# Editing a nanobody against a Chloroflexota redoxin domain

The starting design is a 119-residue nanobody modelled against a redoxin domain-containing protein from Chloroflexota.

Target: MATNSVQIGAPAPAFQLTALGSKRTISLEHCRNTALLLVFHDQNSVADVQAMQEAVRMRYPDASRLLTPSVVNMSAVPVFLRSVAEQVMQSAYAKAADAMPPGLDVADYVVILLDWDGAVSKRYNARKISNAPLLTLIDGAGIVRGVHQGGDLTTAALTMLEGVVPLAD

Starting nanobody: QVQLQESGGGLVQSGGSLRLSCAASRNISSSNTMGWYRQAPGNQRELVASITRGGGTNYVDSVKGRFTISRDIAENTVYLQMNSLNPEDTAVYYCKGYEGLLYVAIPYWGKGTQVTVSS

In silico complex, binder last:
Amino acid sequence: MATNSVQIGAPAPAFQLTALGSKRTISLEHCRNTALLLVFHDQNSVADVQAMQEAVRMRYPDASRLLTPSVVNMSAVPVFLRSVAEQVMQSAYAKAADAMPPGLDVADYVVILLDWDGAVSKRYNARKISNAPLLTLIDGAGIVRGVHQGGDLTTAALTMLEGVVPLAD
Amino acid sequence: QVQLQESGGGLVQSGGSLRLSCAASRNISSSNTMGWYRQAPGNQRELVASITRGGGTNYVDSVKGRFTISRDIAENTVYLQMNSLNPEDTAVYYCKGYEGLLYVAIPYWGKGTQVTVSS
């Protein structure tokens, strides 16, 4: 399996993952013409990440133009515990969905992808993310348009999105 | 259950200042990000400012240089200092916190405080 470098202006590494809750398939092929702001993070940054994702959605309300999926490396979970881990994650997702403001489609605002074997995280070079989430912006044509790792997520995300995702027609 | 209580809203003339406070009912060890949002009539609620667990701040462009978010960790309180207010800042201001549960954050909102800027 070839190791891809994530470089601005290059095609993004391929992936296909299933969203928690909605069971929606997220991949470059399924999301053609939709920009993806992938966020690789762990439990330590979840509040900061979700705050960024909500701020981005408020600026870019059209989910057909932009999704902000979280990618969570689950490779440390033993295989025999994956079903239990998924059930626990579904319960947490349901609590987050119940706390969302009315009028929002939860499946478009809370998109969590479980990277069970860690292959997608490795392919995107998501390393040392414990307090430094990794953002990767992929446009609707599947081209990498931005990469950021560290804090200050909201500013970084909004800066990268400018000129890549249209605000309105 | 965590409760957030805003204070410091009111009526102020254009060019004036207000300081909003948001007190949490208890220490929120998993709530590492706090923020201020606002909602004017007929509009969607928008982010105004946020502060992360490491102290990093973010502001919407319309308030940069005029508003300052800060927190007092010992008091579980977040502040929004609002200077050079103009009528476009009129809104209900909401404090928001997050409590992490696994890989999702559960948001908690305050009830809001009205800020009215007269011309």

Numbering is sequential along each chain, without antibody conventions. The nanobody's CDR3 lies across target helices around Ala47 and Ala92, CDR1 meets target Asp48, and CDR2 reaches target Asn44, Asn131 and Thr154. Every structure here is computed, and each change in binding reflects how a model rates the interface, with nothing measured.

Each variant is compared with the working design, the best so far.

## Y98P

In CDR3, Tyr98 contacts target Ala47, Gln50 and Ala51 and hydrogen-bonds to Glu54. What does proline do here?

Prediction: Binding is greatly impaired. The model finds no reliable pose, perhaps because proline both removes the aromatic ring and constrains the backbone.

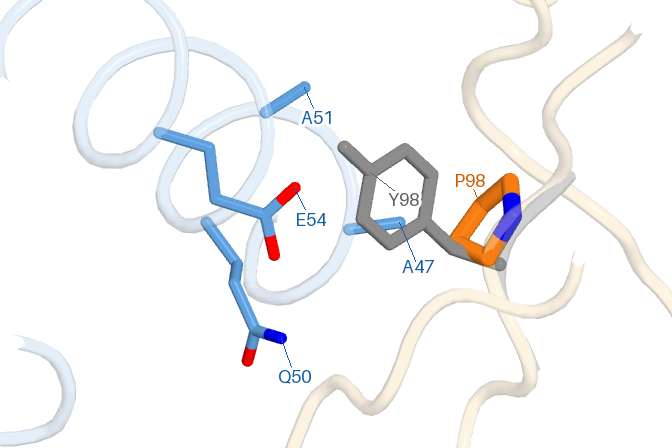
Y98P overlaid on the earlier pose, with the old side chain gray, the new one orange, and target Ala47, Gln50, Ala51 and Glu54 blue. Here and below, any dashes link polar atoms that lie close in one sampled model; the description keeps to bonds found in a majority of the models.

## P107F

Pro107, late in CDR3, rests against target Ala99. How does phenylalanine compare?

Prediction: It is far inferior by the score, with no dependable placement. The loop may need proline's rigidity or compactness.

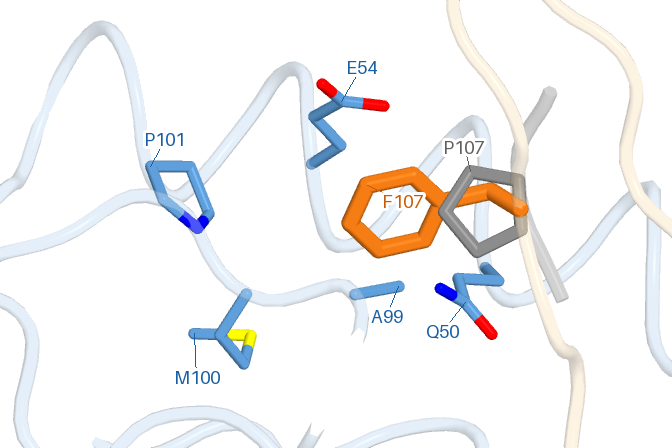
P107F near target Gln50, Glu54, Ala99, Met100 and Pro101.

## N58Y

CDR2's Asn58 touches target Thr154. What happens with tyrosine?

Prediction: Predicted affinity increases. Tyr58 keeps Thr154 and reaches target Leu158, so the ring probably covers more nonpolar helix surface. Binder Leu101 and Leu102 also gain contacts. N58Y joins the working design.

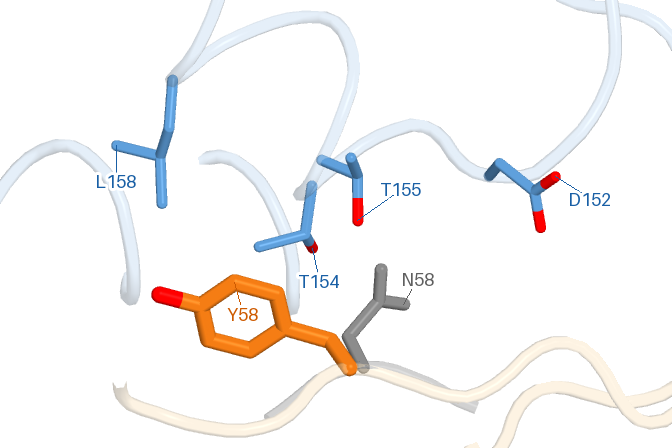
N58Y beside target Asp152, Thr154, Thr155 and Leu158.

## K96S

Lys96 in CDR3 forms a salt bridge with target Glu54. What if it becomes serine?

Prediction: The edit is expected to reduce affinity sharply. Short, neutral Ser96 makes no lasting contact. A salt bridge appears between binder Asp61 and target Arg59, but apparently cannot compensate.

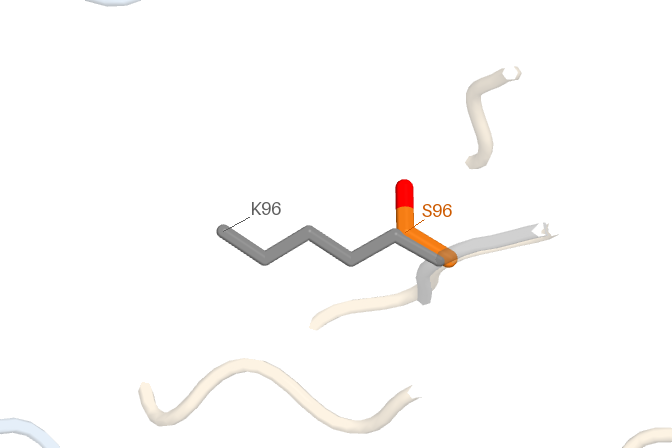
K96S with the old binder overlaid on the new pose and no target residue near enough to draw.

## L101F

CDR3's Leu101 lies against target Ala92 and Lys95. Does phenylalanine change things?

Prediction: Modelled binding stays about level. The ring meets the same residues, suggesting that extra bulk buys little. Leucine stays.

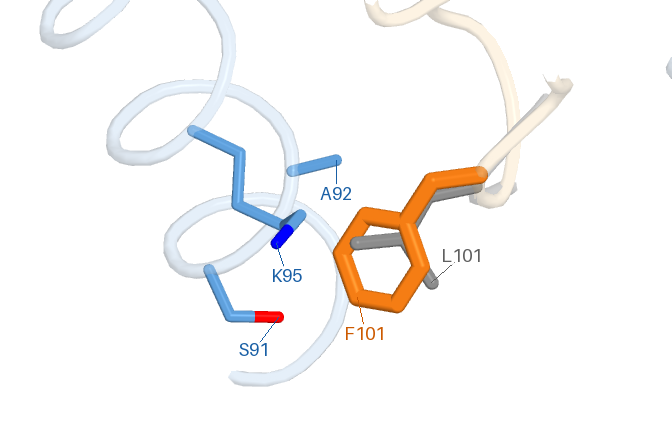
L101F next to target Ser91, Ala92 and Lys95.

## Y98G

Tyr98 now contacts target Ala47, Ala51 and Glu54, keeping its hydrogen bond. How does glycine fare?

Prediction: The predicted effect is negative. Gly98 only grazes Ala47, and other CDR3 contacts fall away. Together with the proline result, this suggests that the ring supports the interface.

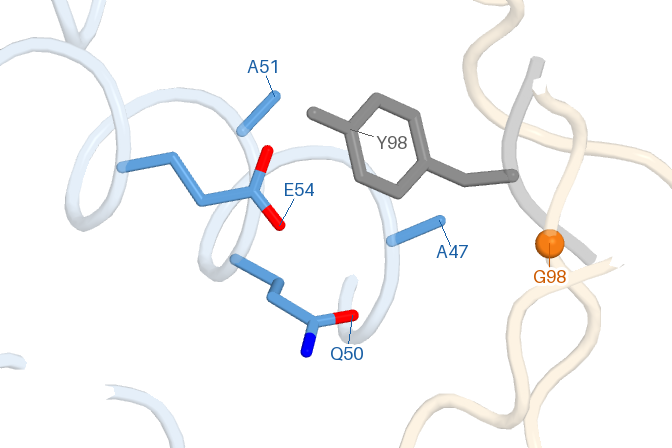
Y98G opposite target Ala47, Gln50, Ala51 and Glu54.

## T33A

Thr33 in CDR1 touches target Ala47 and Ala51 and hydrogen-bonds to Asp48's side chain and backbone. What does alanine do?

Prediction: Expected affinity is essentially unchanged. Ala33 nestles against Ala47 and Asp48 without hydrogen bonds, so those bonds seem dispensable. Threonine is retained.

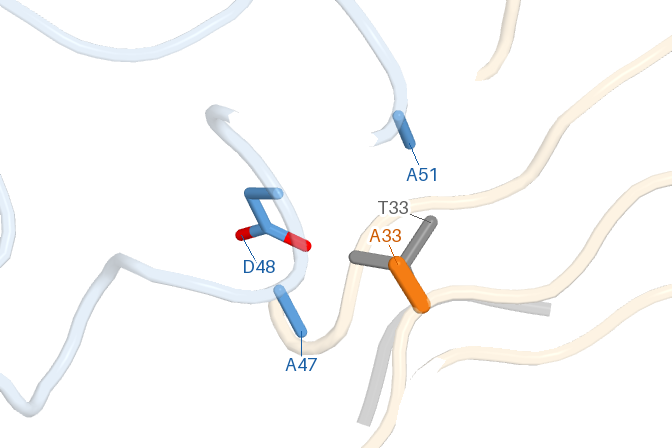
T33A beside target Ala47, Asp48 and Ala51.

## Y58P

Tyr58 covers target Thr154 and Leu158. What follows from proline?

Prediction: Predicted affinity decreases. Pro58 has no persistent target contact, consistent with this position benefiting from tyrosine's reach.

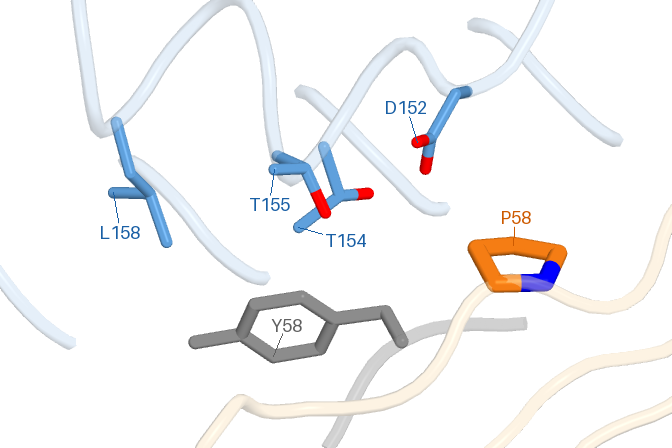
Y58P near target Asp152, Thr154, Thr155 and Leu158.

## P107I

Pro107 still sits on target Ala99. How does isoleucine compare?

Prediction: It is predicted to impair binding. Ile107 just brushes target Glu54 and Ala99, while neighboring binder Ala105 and Ile106 lose contacts. As with phenylalanine, the loop may miss proline's shape.

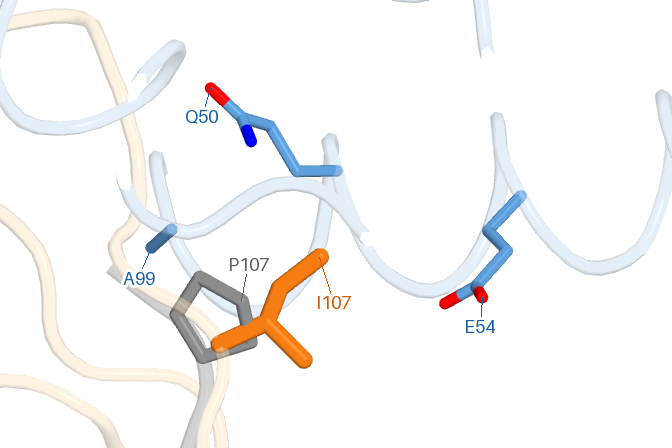
P107I among target Gln50, Glu54 and Ala99.

## G56N

Gly56 in CDR2 scarcely reaches target Asp152. What does asparagine bring?

Prediction: The variant is superior by the score. Asn56 settles against Asp152, plausibly filling a gap with a polar group suited to this loop. G56N is carried forward.

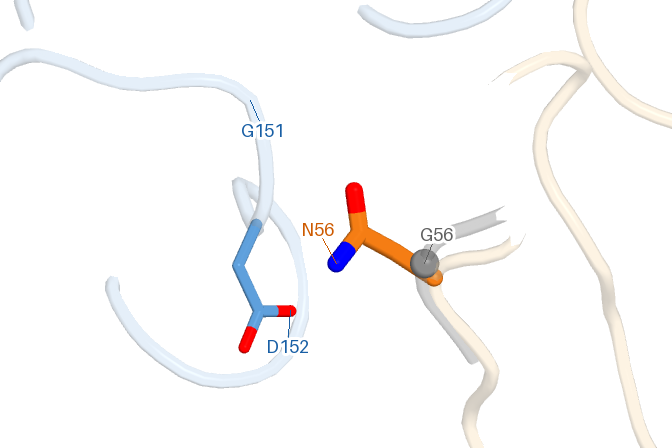
G56N facing target Gly151 and Asp152.

## T33D

Here Thr33 hydrogen-bonds to target Asp48 and touches Ala51. What about aspartate?

Prediction: Predicted affinity decreases steeply, and no convincing pose emerges. Placing a negative charge beside Asp48 probably causes repulsion.

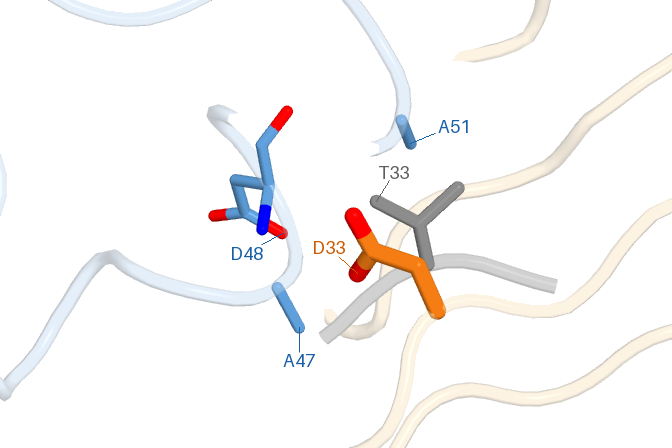
T33D by target Ala47, Asp48 and Ala51.

## Y103P

CDR3's Tyr103 contacts target Asp42, Gln43, Val72 and Met89, with a hydrogen bond to Gln43. What does proline make of this site?

Prediction: The predicted effect is roughly neutral. Pro103 meets target Leu20, Met89, Ala92, Tyr93 and Ile112, while binder Leu102 takes over Gln43 and Val72. This rearrangement seems to offset the missing ring. Tyrosine remains.

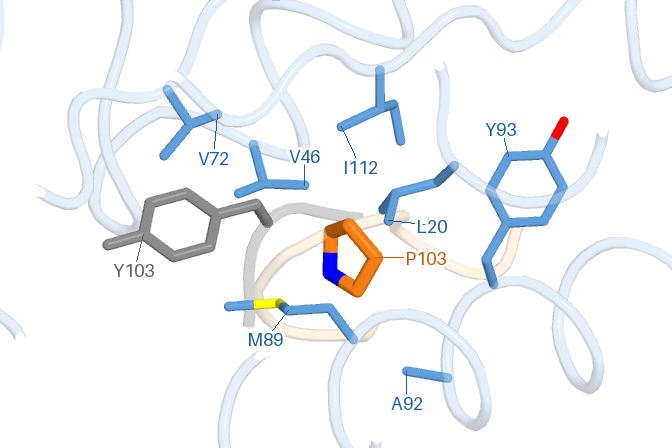
Y103P amid target Leu20, Val46, Val72, Met89, Ala92, Tyr93 and Ile112.

## G100T

Gly100 in CDR3 has only a glancing contact with target Val46. How does threonine fare?

Prediction: It is expected to enhance affinity greatly. Thr100 packs against Val46, likely filling space and steadying the loop. Target Glu54 also switches its hydrogen bond from binder Tyr98 to framework Tyr37. The working design takes G100T.

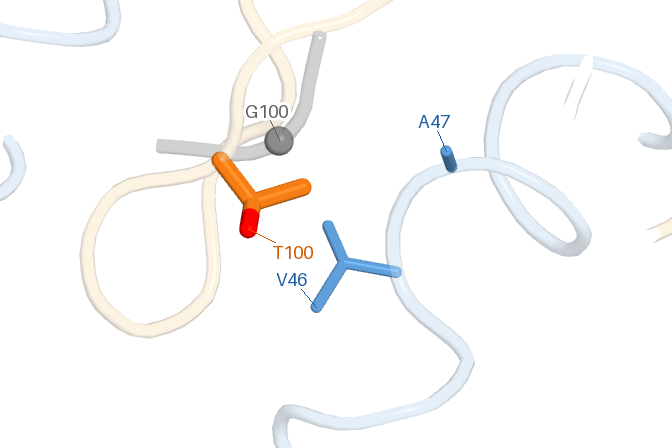
G100T alongside target Val46 and Ala47.

## T33N

Thr33 now rests on target Ala47 and Asp48, hydrogen-bonding to the latter. What happens with asparagine?

Prediction: The variant is far inferior by the score. Asn33 bonds to Ala47's backbone, while binder Thr52 and Arg53 lose interactions with Asp48. Asparagine is neutral, so size or shape probably matters here as well as charge.

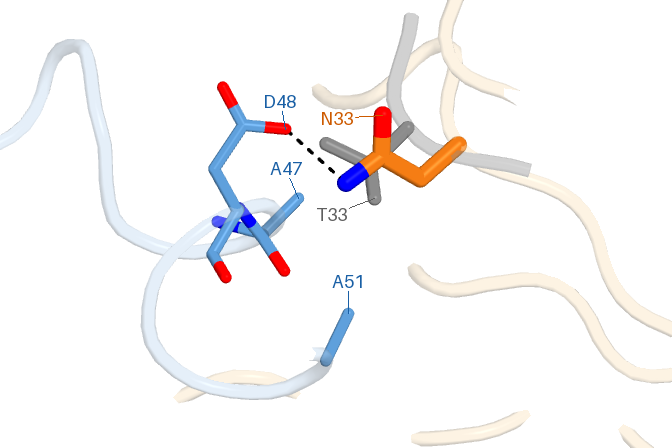
T33N close to target Ala47, Asp48 and Ala51.

## L101V

Leu101 now touches target Val88 and Ala92. Does valine make a difference?

Prediction: Computed binding hardly moves. Val101 keeps only Ala92, suggesting that this position accepts hydrophobic side chains of various sizes. Leucine is kept.

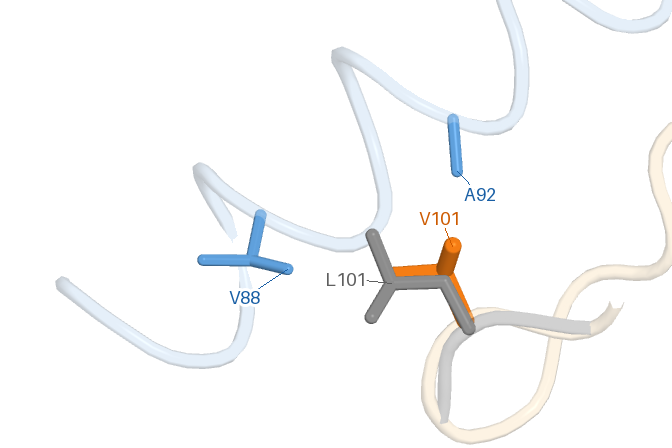
L101V with target Val88 and Ala92.

## I106Y

CDR3's Ile106 lies along target Ala92, Lys95 and Ala96. What does tyrosine do?

Prediction: The predicted effect is strongly negative. Tyr106 keeps those contacts and hydrogen-bonds to Ala92's backbone, but binder Tyr37 loses target Glu54, and binder Arg45 loses target Pro101. The larger ring may nudge the framework out of place.

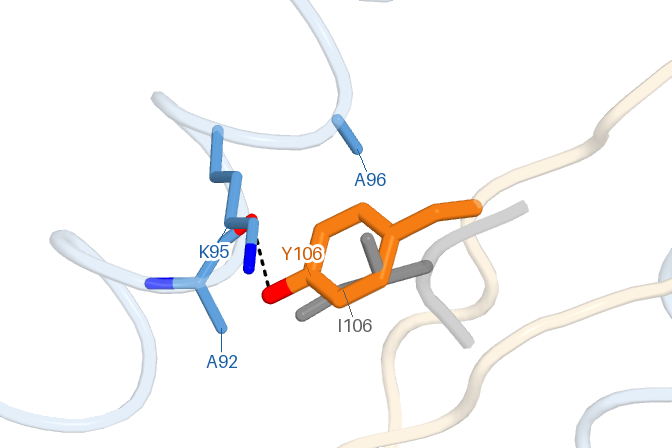
I106Y against target Ala92, Lys95 and Ala96.

## L102I

Leu102 in CDR3 contacts target Ala85, Val88 and Met89. How does its isomer compare?

Prediction: Isoleucine is expected to reduce affinity. It loses Ala85, and the framework contacts of Tyr37 and Arg45 disappear here too. Branching closer to the backbone may fit this helix less well.

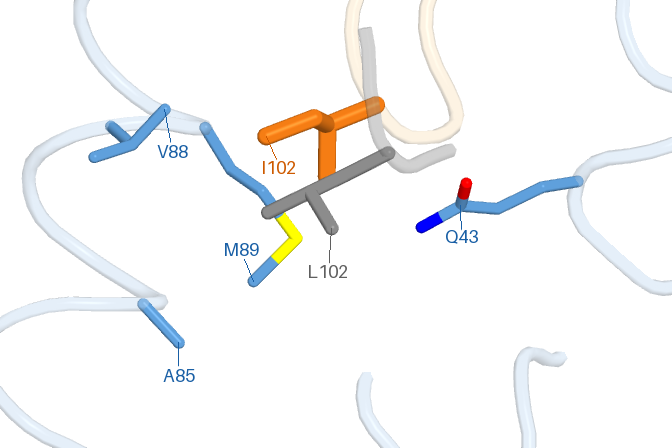
L102I near target Gln43, Ala85, Val88 and Met89.

## The final design: G56N+N58Y+G100T

The best design overall carries G56N+N58Y+G100T. It is far superior to the start by the score, and its predicted interface is confident.

Final nanobody: QVQLQESGGGLVQSGGSLRLSCAASRNISSSNTMGWYRQAPGNQRELVASITRGGNTYYVDSVKGRFTISRDIAENTVYLQMNSLNPEDTAVYYCKGYETLLYVAIPYWGKGTQVTVSS

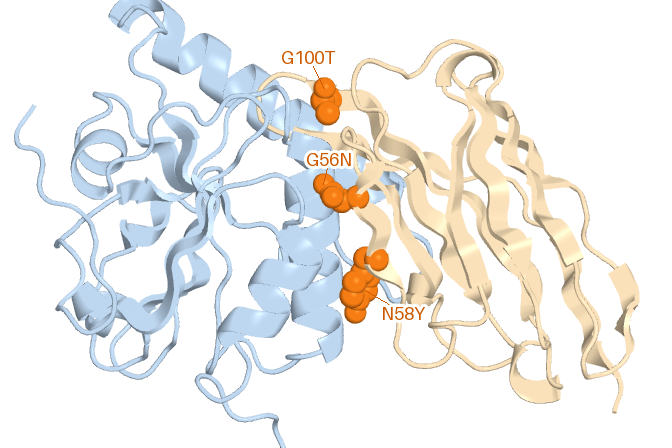
The final complex, with the target pale blue, the binder pale orange, and side chains that differ from the start as orange spheres.

## What this target wants

The predictions favor a largely hydrophobic CDR3 fitted to the target's helices: Tyr98 on Ala47, Thr100 on Val46, Leu102 on Ala85, Val88 and Met89, Ile106 along Ala92, Lys95 and Ala96, and Pro107 by Ala99. They also favor a positive Lys96 paired with target Glu54. In CDR2, they prefer polar Asn56 against target Asp152 and aromatic Tyr58 over Thr154 and Leu158.

Binder position 33 does best with a small, uncharged side chain, threonine or alanine, beside target Asp48. Position 101 accepts leucine, valine or phenylalanine, and 103 tolerates proline as well as tyrosine.

The predictions argue against aspartate or asparagine at 33, proline at 58, serine at 96, proline or glycine at 98, isoleucine at 102, tyrosine at 106, and phenylalanine or isoleucine at 107. The modelled gains come from extending side chains toward nearby target surface while preserving the close fit elsewhere.